# Nanobody recognition of a helix and strand on a phage protein

This site on a phage protein asks a binder to meet several kinds of chemistry at once. A helix bearing small side chains offers little relief to grip, while the neighbouring strand mixes hydrophobic residues with flexible, charged lysines. The binder examined here is a nanobody, numbered sequentially along its chain. All structures and outcomes are computed predictions, and none has been measured.

Target sequence: MKLKMHTPDGSVIVESNLVTQFYPDFDSGGELTTIETVSPTGETFSVKVKHSFMQVTGALATAWSVDEKKAEGAAQ

Starting nanobody: QVQLVESGGGMVQPGGSLRLSCAASGFTVGDYYMSWVRRAPGKGPEWVSVINAGSNIESYADSVEGRFTISRDNAKNTLYLQMNSLKPEDTALYYCARSETPYTDDVDYWGQGTQVTVSS

Predicted structure:
């Protein structure tokens, strides 16, 4: 799924299937979360979002649950 | 009693727009994972969009991203789906769904659905 997340300067689209890791930004006191993604060509990107680690965890869990359910229907 | 009532469906030409509403009662929409799920003829359920509990993070299926916008109005206790640039493949019965958790298998309440038909 595509996730629309807030950044300090606006918003960003995060592709759930390209997320490799995410973690709290300690320099912000946990108000920001860093999300790392990889492009199809292997290039890595990092973005900081204005959402807590728990909020990002919930959003990615939903997106991955939806992606898995779609794959199950296709594998029929 | 928890209830979800969808409305705003109808017939529209390709390229048209509709706004779906899901009026909720018995709970506060902002406290739950709220979803729009569609079922096209002969197909299984597809999660179109999700809005997270306690945040403004919006999730979209690849097929609707950039065309559909999920939102909620906590004062009206109502979930919305703004659908723009509609295509014939968007034709489906659209359901509002509630979950306490992020996981799709944990939906505990469904609405009755509202029909969207996109036809030239």
């Amino acid at each position: 799924m595509k996730l629309k997340m807030h950044t300090p300067d606006g918003s960003v689209i995060v592709e759930s299937n390209l997320v490799t890791q995410f973690y709290p930004d300690f320099d912000s006191g946990g108000e920001l979360t860093t999300i790392e993604t990889v492009s199809p060509t292997g290039e890595t990107f990092s973005v900081k979002v204005k959402h807590s680690f728990m909020q990002v965890t919930g959003a990615l869990a939903t997106a991955w649950s939806v992606d898995e359910k779609k794959a199950e229907g296709a594998a029929q | 009693q928890v209830q979800l009532v969808e409305s705003g469906g109808g017939m529209v030409q390709p390229g048209g727009s509709l706004r779906l509403s899901c009026a909720a009662s018995g709970f506060t929409v902002g406290d739950y994972y709220m979803s729009w799920v569609r079922r096209a003829p002969g197909k299984g359920p597809e999660w179109v969009s999700v809005i997270n509990a306690g945040s403004n993070i919006e999730s979209y299926a690849d097929s609707v991203e950039g065309r559909f916008t999920i939102s909620r109005d906590n004062a009206k206790n109502t979930l919305y789906l703004q659908m723009n640039s509609l295509k014939p493949e968007d034709t489906a019965l659209y359901y509002c769904a509630r979950s306490e958790t992020p996981y799709t298998d944990d939906v505990d309440y469904w609405g009755q659905g509202t029909q969207v038909t996109v036809s030239s």

Each variant derives from the reference, the best design so far, and is compared with it.

## The CDR2 and CDR3 footprint

The first variant combines S55V, E58D, P102L and D105E. In the starting nanobody, Ser55 touches target Gln55, Glu58 pairs its backbone with target Lys4, Pro102 rests on the helix, and Asp105 forms a salt bridge with target Lys69. Predicted binding is greatly reduced. The nanobody can no longer be placed reliably, so the contacts cannot identify the change responsible.

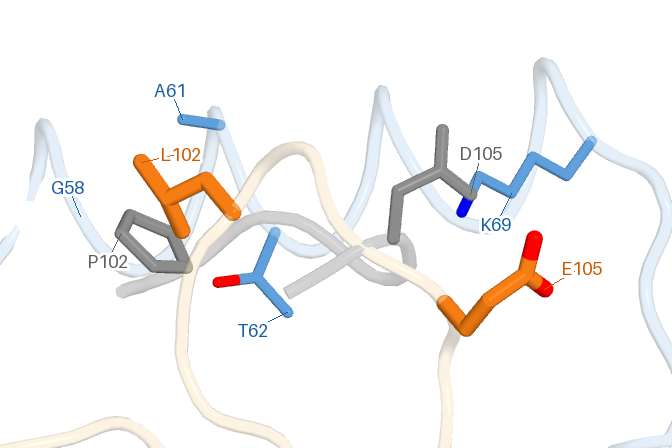
P102L and D105E beside target Gly58, Ala61, Thr62 and Lys69, with old side chains gray, new ones orange and target residues blue. Here and below, any dashes link polar atoms that lie close in one sampled model; the text counts only contacts that most of the models share.

T104P replaces a CDR3 threonine that hydrogen-bonds to target Ser65 and lies against Ser65 and Val66. The modelled interface improves, and this variant becomes the reference. Proline gives up the hydrogen bonds but extends the packing to target Lys69. Its nonpolar ring and restricted backbone probably compensate for the lost polar contacts.

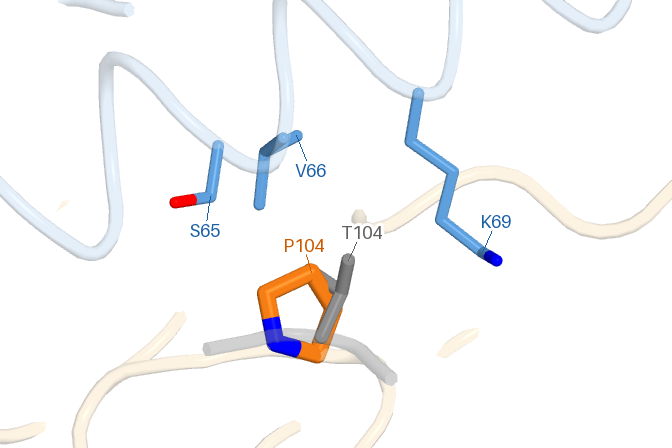
T104P beside target Ser65, Val66 and Lys69.

E58D shortens a CDR2 glutamate that, in this reference, both rests against target Lys4 and bonds to its backbone. The result is a large predicted loss. Aspartate keeps the backbone bond and the charge but loses the packing, which suggests that glutamate's extra methylene matters. This change may also have contributed to the first variant's loss.

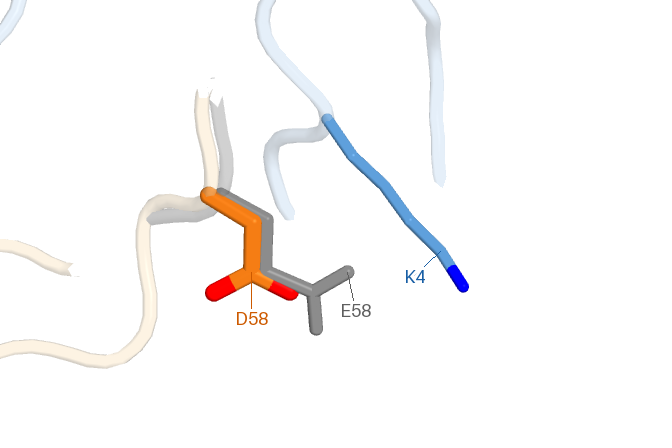
E58D beside target Lys4.

A53P alters a CDR2 alanine that has no persistent contact with the target. Predicted affinity increases, and the change is carried forward. Proline makes no lasting contact either, so the contacts do not explain the gain, although it may stiffen the loop in a useful conformation.

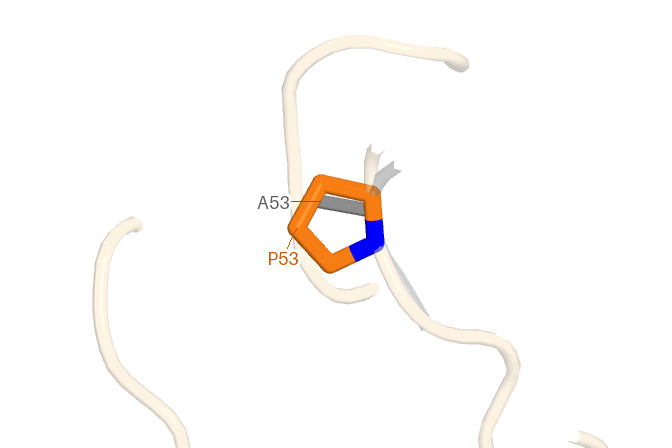
A53P, with no target residue close enough to be drawn.

G30N, S55D, N56S and S59T arrive together. Binder Gly30 has no stable target contact, Ser55 meets target Gln55, Asn56 grazes target Lys4 and His6, and Ser59 touches target Met1. Predicted binding is improved, and all four changes enter the reference.

Asp55 now hydrogen-bonds to target His51, and Thr59 reaches target Leu3, plausibly through its added methyl group. Asn30 and Ser56 make little or no contact. Nearby, binder Asn52 and the Pro53 backbone gain hydrogen bonds to target Gln55, while Asn52 leaves target Ala59. Both the polar network and the added packing may help, but no single change can be credited.

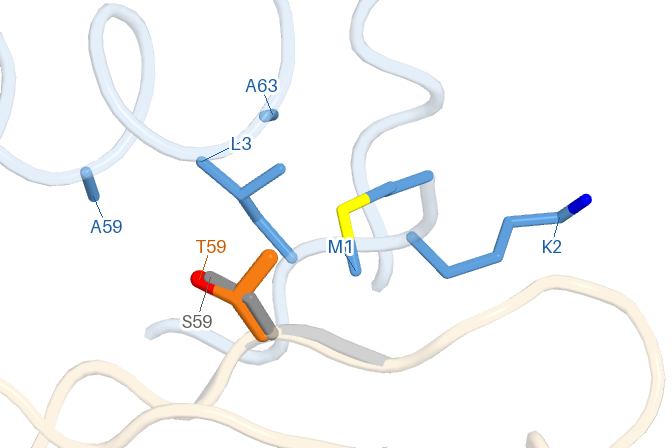
S59T among target Met1, Lys2, Leu3, Ala59 and Ala63.

## The helix face and the interface rim

P102T replaces the CDR3 proline that covers target Gly58, Ala61 and Thr62 and hydrogen-bonds to Thr62 through its backbone. Predicted affinity decreases. Threonine touches the same residues, but the hydrogen bond disappears and binder Tyr103 loses contact with target Ala61. A β-branched side chain may shift the loop backbone away from its bonding geometry.

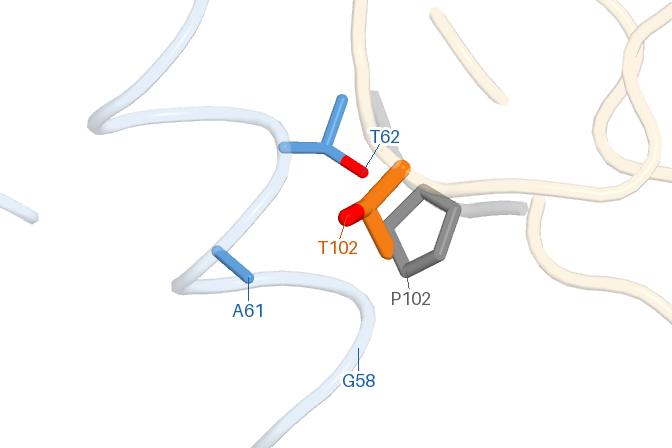
P102T against target Gly58, Ala61 and Thr62.

S56D places a carboxylate where the CDR2 serine only brushes target Lys4, His6 and His51. Predicted binding is essentially unchanged, and serine stays. Aspartate hydrogen-bonds to target His6, and binder Thr59 gains contact with target Ala63. The new bond may only repay the cost of taking water away from the charge.

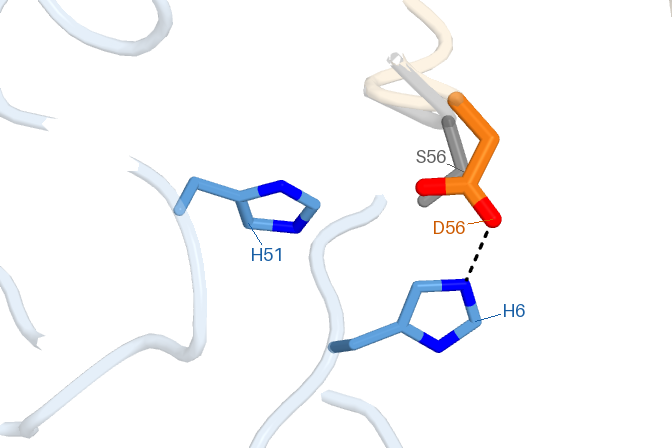
S56D near target His6 and His51.

In CDR1, Y33H puts a smaller ring in place of the tyrosine lying over target Gly58. The modelled interface deteriorates. Histidine holds no steady contact, and binder Asp55 also loses its packing against target His51. Glycine leaves the helix backbone exposed, and tyrosine probably has the reach to cover it.

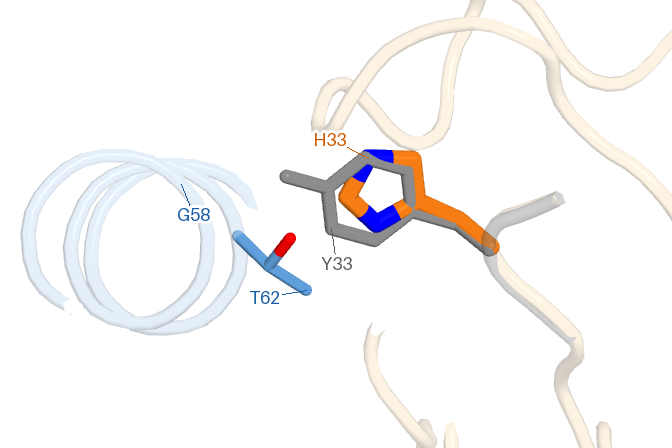
Y33H near target Gly58 and Thr62.

Y103F removes the hydroxyl from the CDR3 tyrosine that contacts target Ala61. Predicted affinity is about the same, so the reference stands. Phenylalanine preserves the contact, implying that the hydroxyl contributes little.

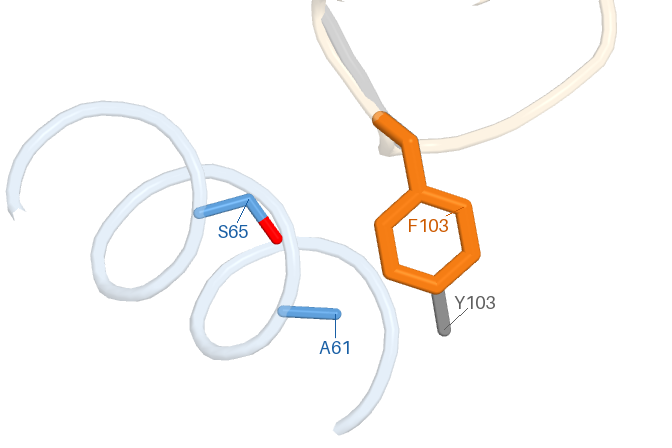
Y103F beside target Ala61 and Ser65.

## The junction of strand and helix

Another variant joins N52A, P53A, T59S and Y103D. Binder Asn52 and Pro53 hydrogen-bond to target Gln55, Thr59 contacts target Met1 and Leu3, and Tyr103 meets target Ala61. Predicted binding is sharply reduced. The bonds to Gln55 vanish, Ser59 loses Leu3, and Asp103 merely skims target Ser65. Although binder Ile57 picks up Leu3, this apparently cannot offset the combined losses, whose separate costs remain unknown.

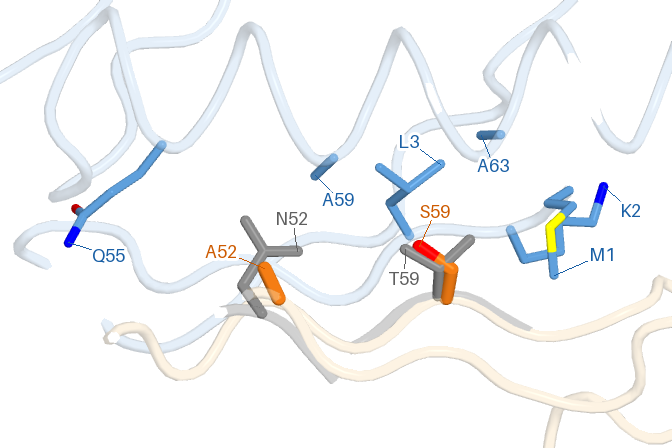
T59S and N52A with target Met1, Leu3, Gln55 and Ala59.

V50A, G54T, D55Q and I57E all fall in CDR2. Val50 touches target Thr62, Gly54 lies at the edge of target Gln55, and Asp55 bonds to target His51. Ile57 nestles among target Met5, His51, Gln55, Val56 and Ala59. A large predicted loss follows, with no dependable binding orientation. Burying a charge in isoleucine's largely nonpolar niche is a plausible cause, though that change is not isolated.

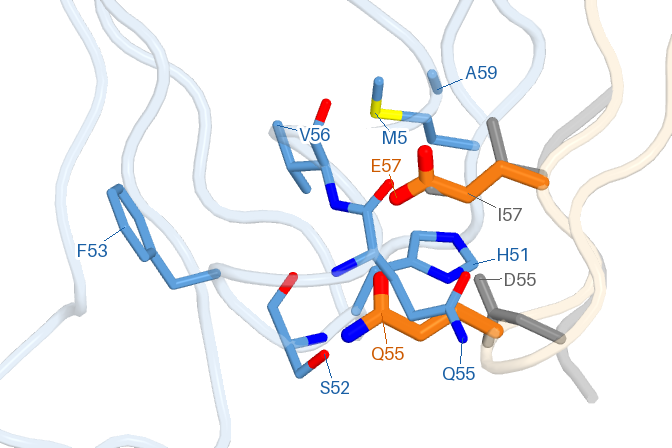
I57E and D55Q laid onto the earlier design's pose, near target Met5, His51, Gln55, Val56 and Ala59.

The next variant carries S56A, I57W, T59Y and D105E. These replace the peripheral Ser56, the enclosed Ile57, the Thr59 beside target Met1 and Leu3, and the Asp105 paired with target Lys69. Predicted affinity decreases steeply, and again no reliable complex emerges. Two bulky aromatic residues may overfill the space between strand and helix, although the other changes could contribute.

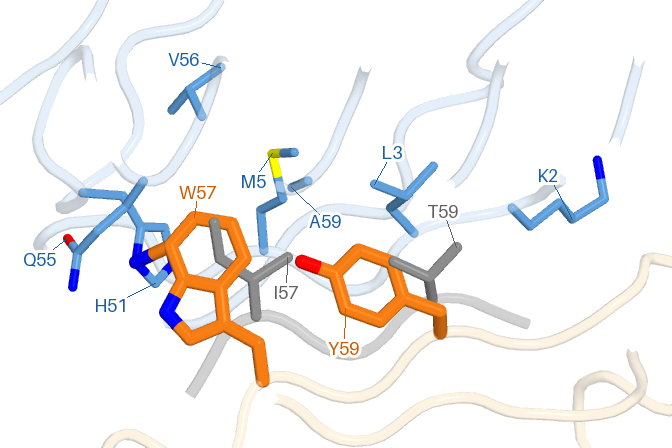
I57W and T59Y with target Leu3, Met5, His51, Gln55, Val56 and Ala59.

## Around the histidines and along the helix

S56R introduces a long, positive side chain where serine lightly contacts target Lys4, His6 and His51. Predicted binding is effectively unchanged, and the change is not kept. Arginine makes the same glancing contacts. Tolerance of either charge suggests that this position faces mostly solvent.

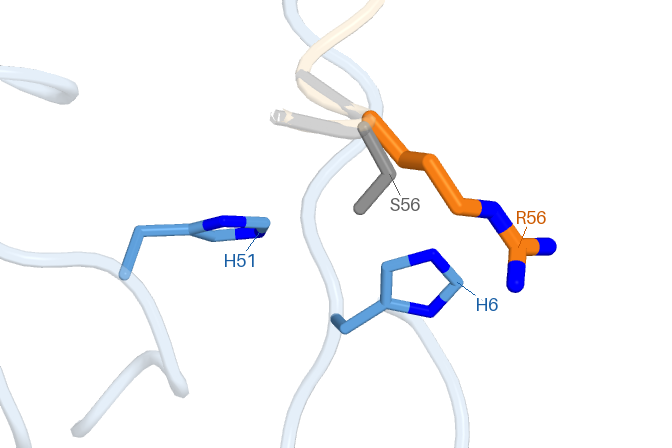
S56R near target His6 and His51.

D55S, S56N, Y103D and D105G span two loops. In CDR2, Asp55 engages target His51 and Gln55 next to the peripheral Ser56, while in CDR3, Tyr103 meets target Ala61 and Asp105 pairs with target Lys69. The modelled interface deteriorates markedly.

Ser55 retains a hydrogen bond to His51, but the Ala61 contact and the salt bridge disappear, and binder Trp47 no longer rests against Lys69. Because Ser55 and Asn56 both occur in earlier references, the CDR3 changes are the likelier source of so large a loss.

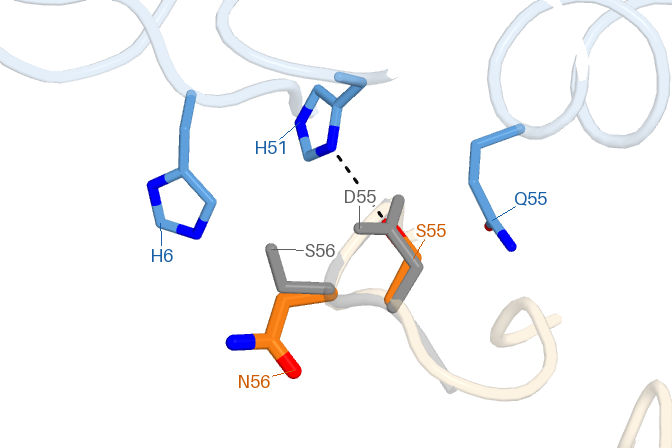
D55S and S56N near target His6, His51 and Gln55.

P102Q exchanges the proline over target Gly58, Ala61 and Thr62 for a flexible amide side chain. Predicted affinity holds roughly level, and proline remains. Glutamine loses the packing against Thr62 but keeps the backbone hydrogen bond to it. Binder Thr59 gains target Ala63, and Tyr103 loses target Ala61, as it does with P102T. The backbone bond may therefore be what distinguishes glutamine from threonine here.

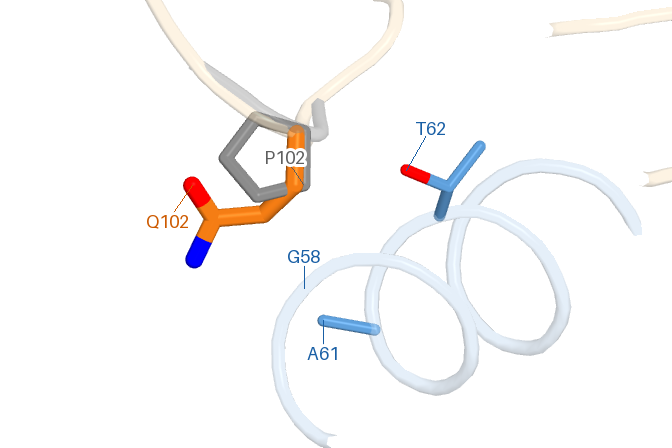
P102Q against target Gly58, Ala61 and Thr62.

T59H enlarges the CDR2 residue lying against target Met1 and Leu3. Predicted binding is strongly reduced. Histidine keeps those contacts and adds target Ala59 and Thr62, but binder Ile57 loses target Val56. The polar ring may wedge into a space suited to a smaller residue, making more contacts while spoiling the neighbouring fit.

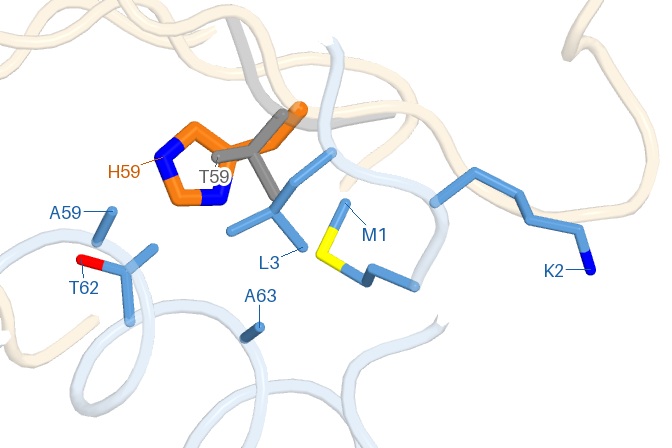
T59H among target Met1, Leu3, Ala59, Thr62 and Ala63.

## The interface as a whole

The best design carries G30N, A53P, S55D, N56S, S59T and T104P. Its predicted binding is greatly improved over the start, and its interface is modelled with confidence.

Its sequence is: QVQLVESGGGMVQPGGSLRLSCAASGFTVNDYYMSWVRRAPGKGPEWVSVINPGDSIETYADSVEGRFTISRDNAKNTLYLQMNSLKPEDTALYYCARSETPYPDDVDYWGQGTQVTVSS

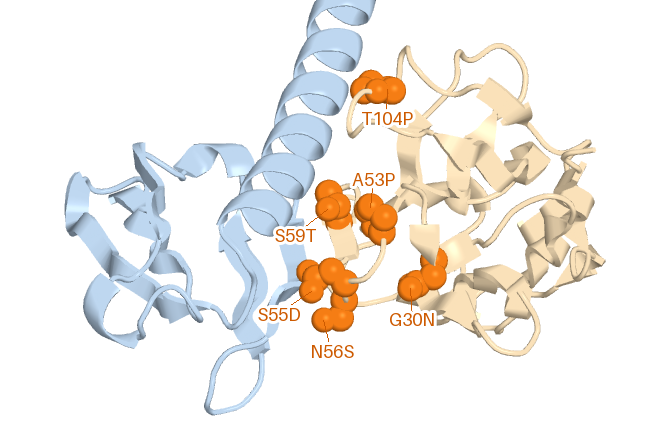
The whole complex, with the target pale blue, the nanobody pale orange and side chains that differ from the start as orange spheres.

Along the target strand, the predictions favor backbone pairing through binder Glu58 and Tyr60, with glutamate's full length at 58. Between strand and helix, they favor an aliphatic Ile57 and a compact Thr59, flanked by polar Asn52 and Asp55 bonding to target Gln55 and His51. Proline is preferred at binder positions 53 and 104.

On the helix, the favored design uses the broad ring of binder Tyr33, a backbone hydrogen bond from position 102, and tyrosine or phenylalanine at 103. Binder Trp47 and Val50 add nonpolar contact, while Asp62 and Asp105 pair with target Lys2 and Lys69, though none of these four is tested alone. Binder position 56 accepts varied chemistry with no clear predicted gain.

The predictions disfavor shortening binder residues 33 or 58, enlarging 59, or placing threonine at 102. On the weaker evidence of combined changes, they also disfavor charge or bulk at 57, aspartate at 103, and loss of the acid at 105.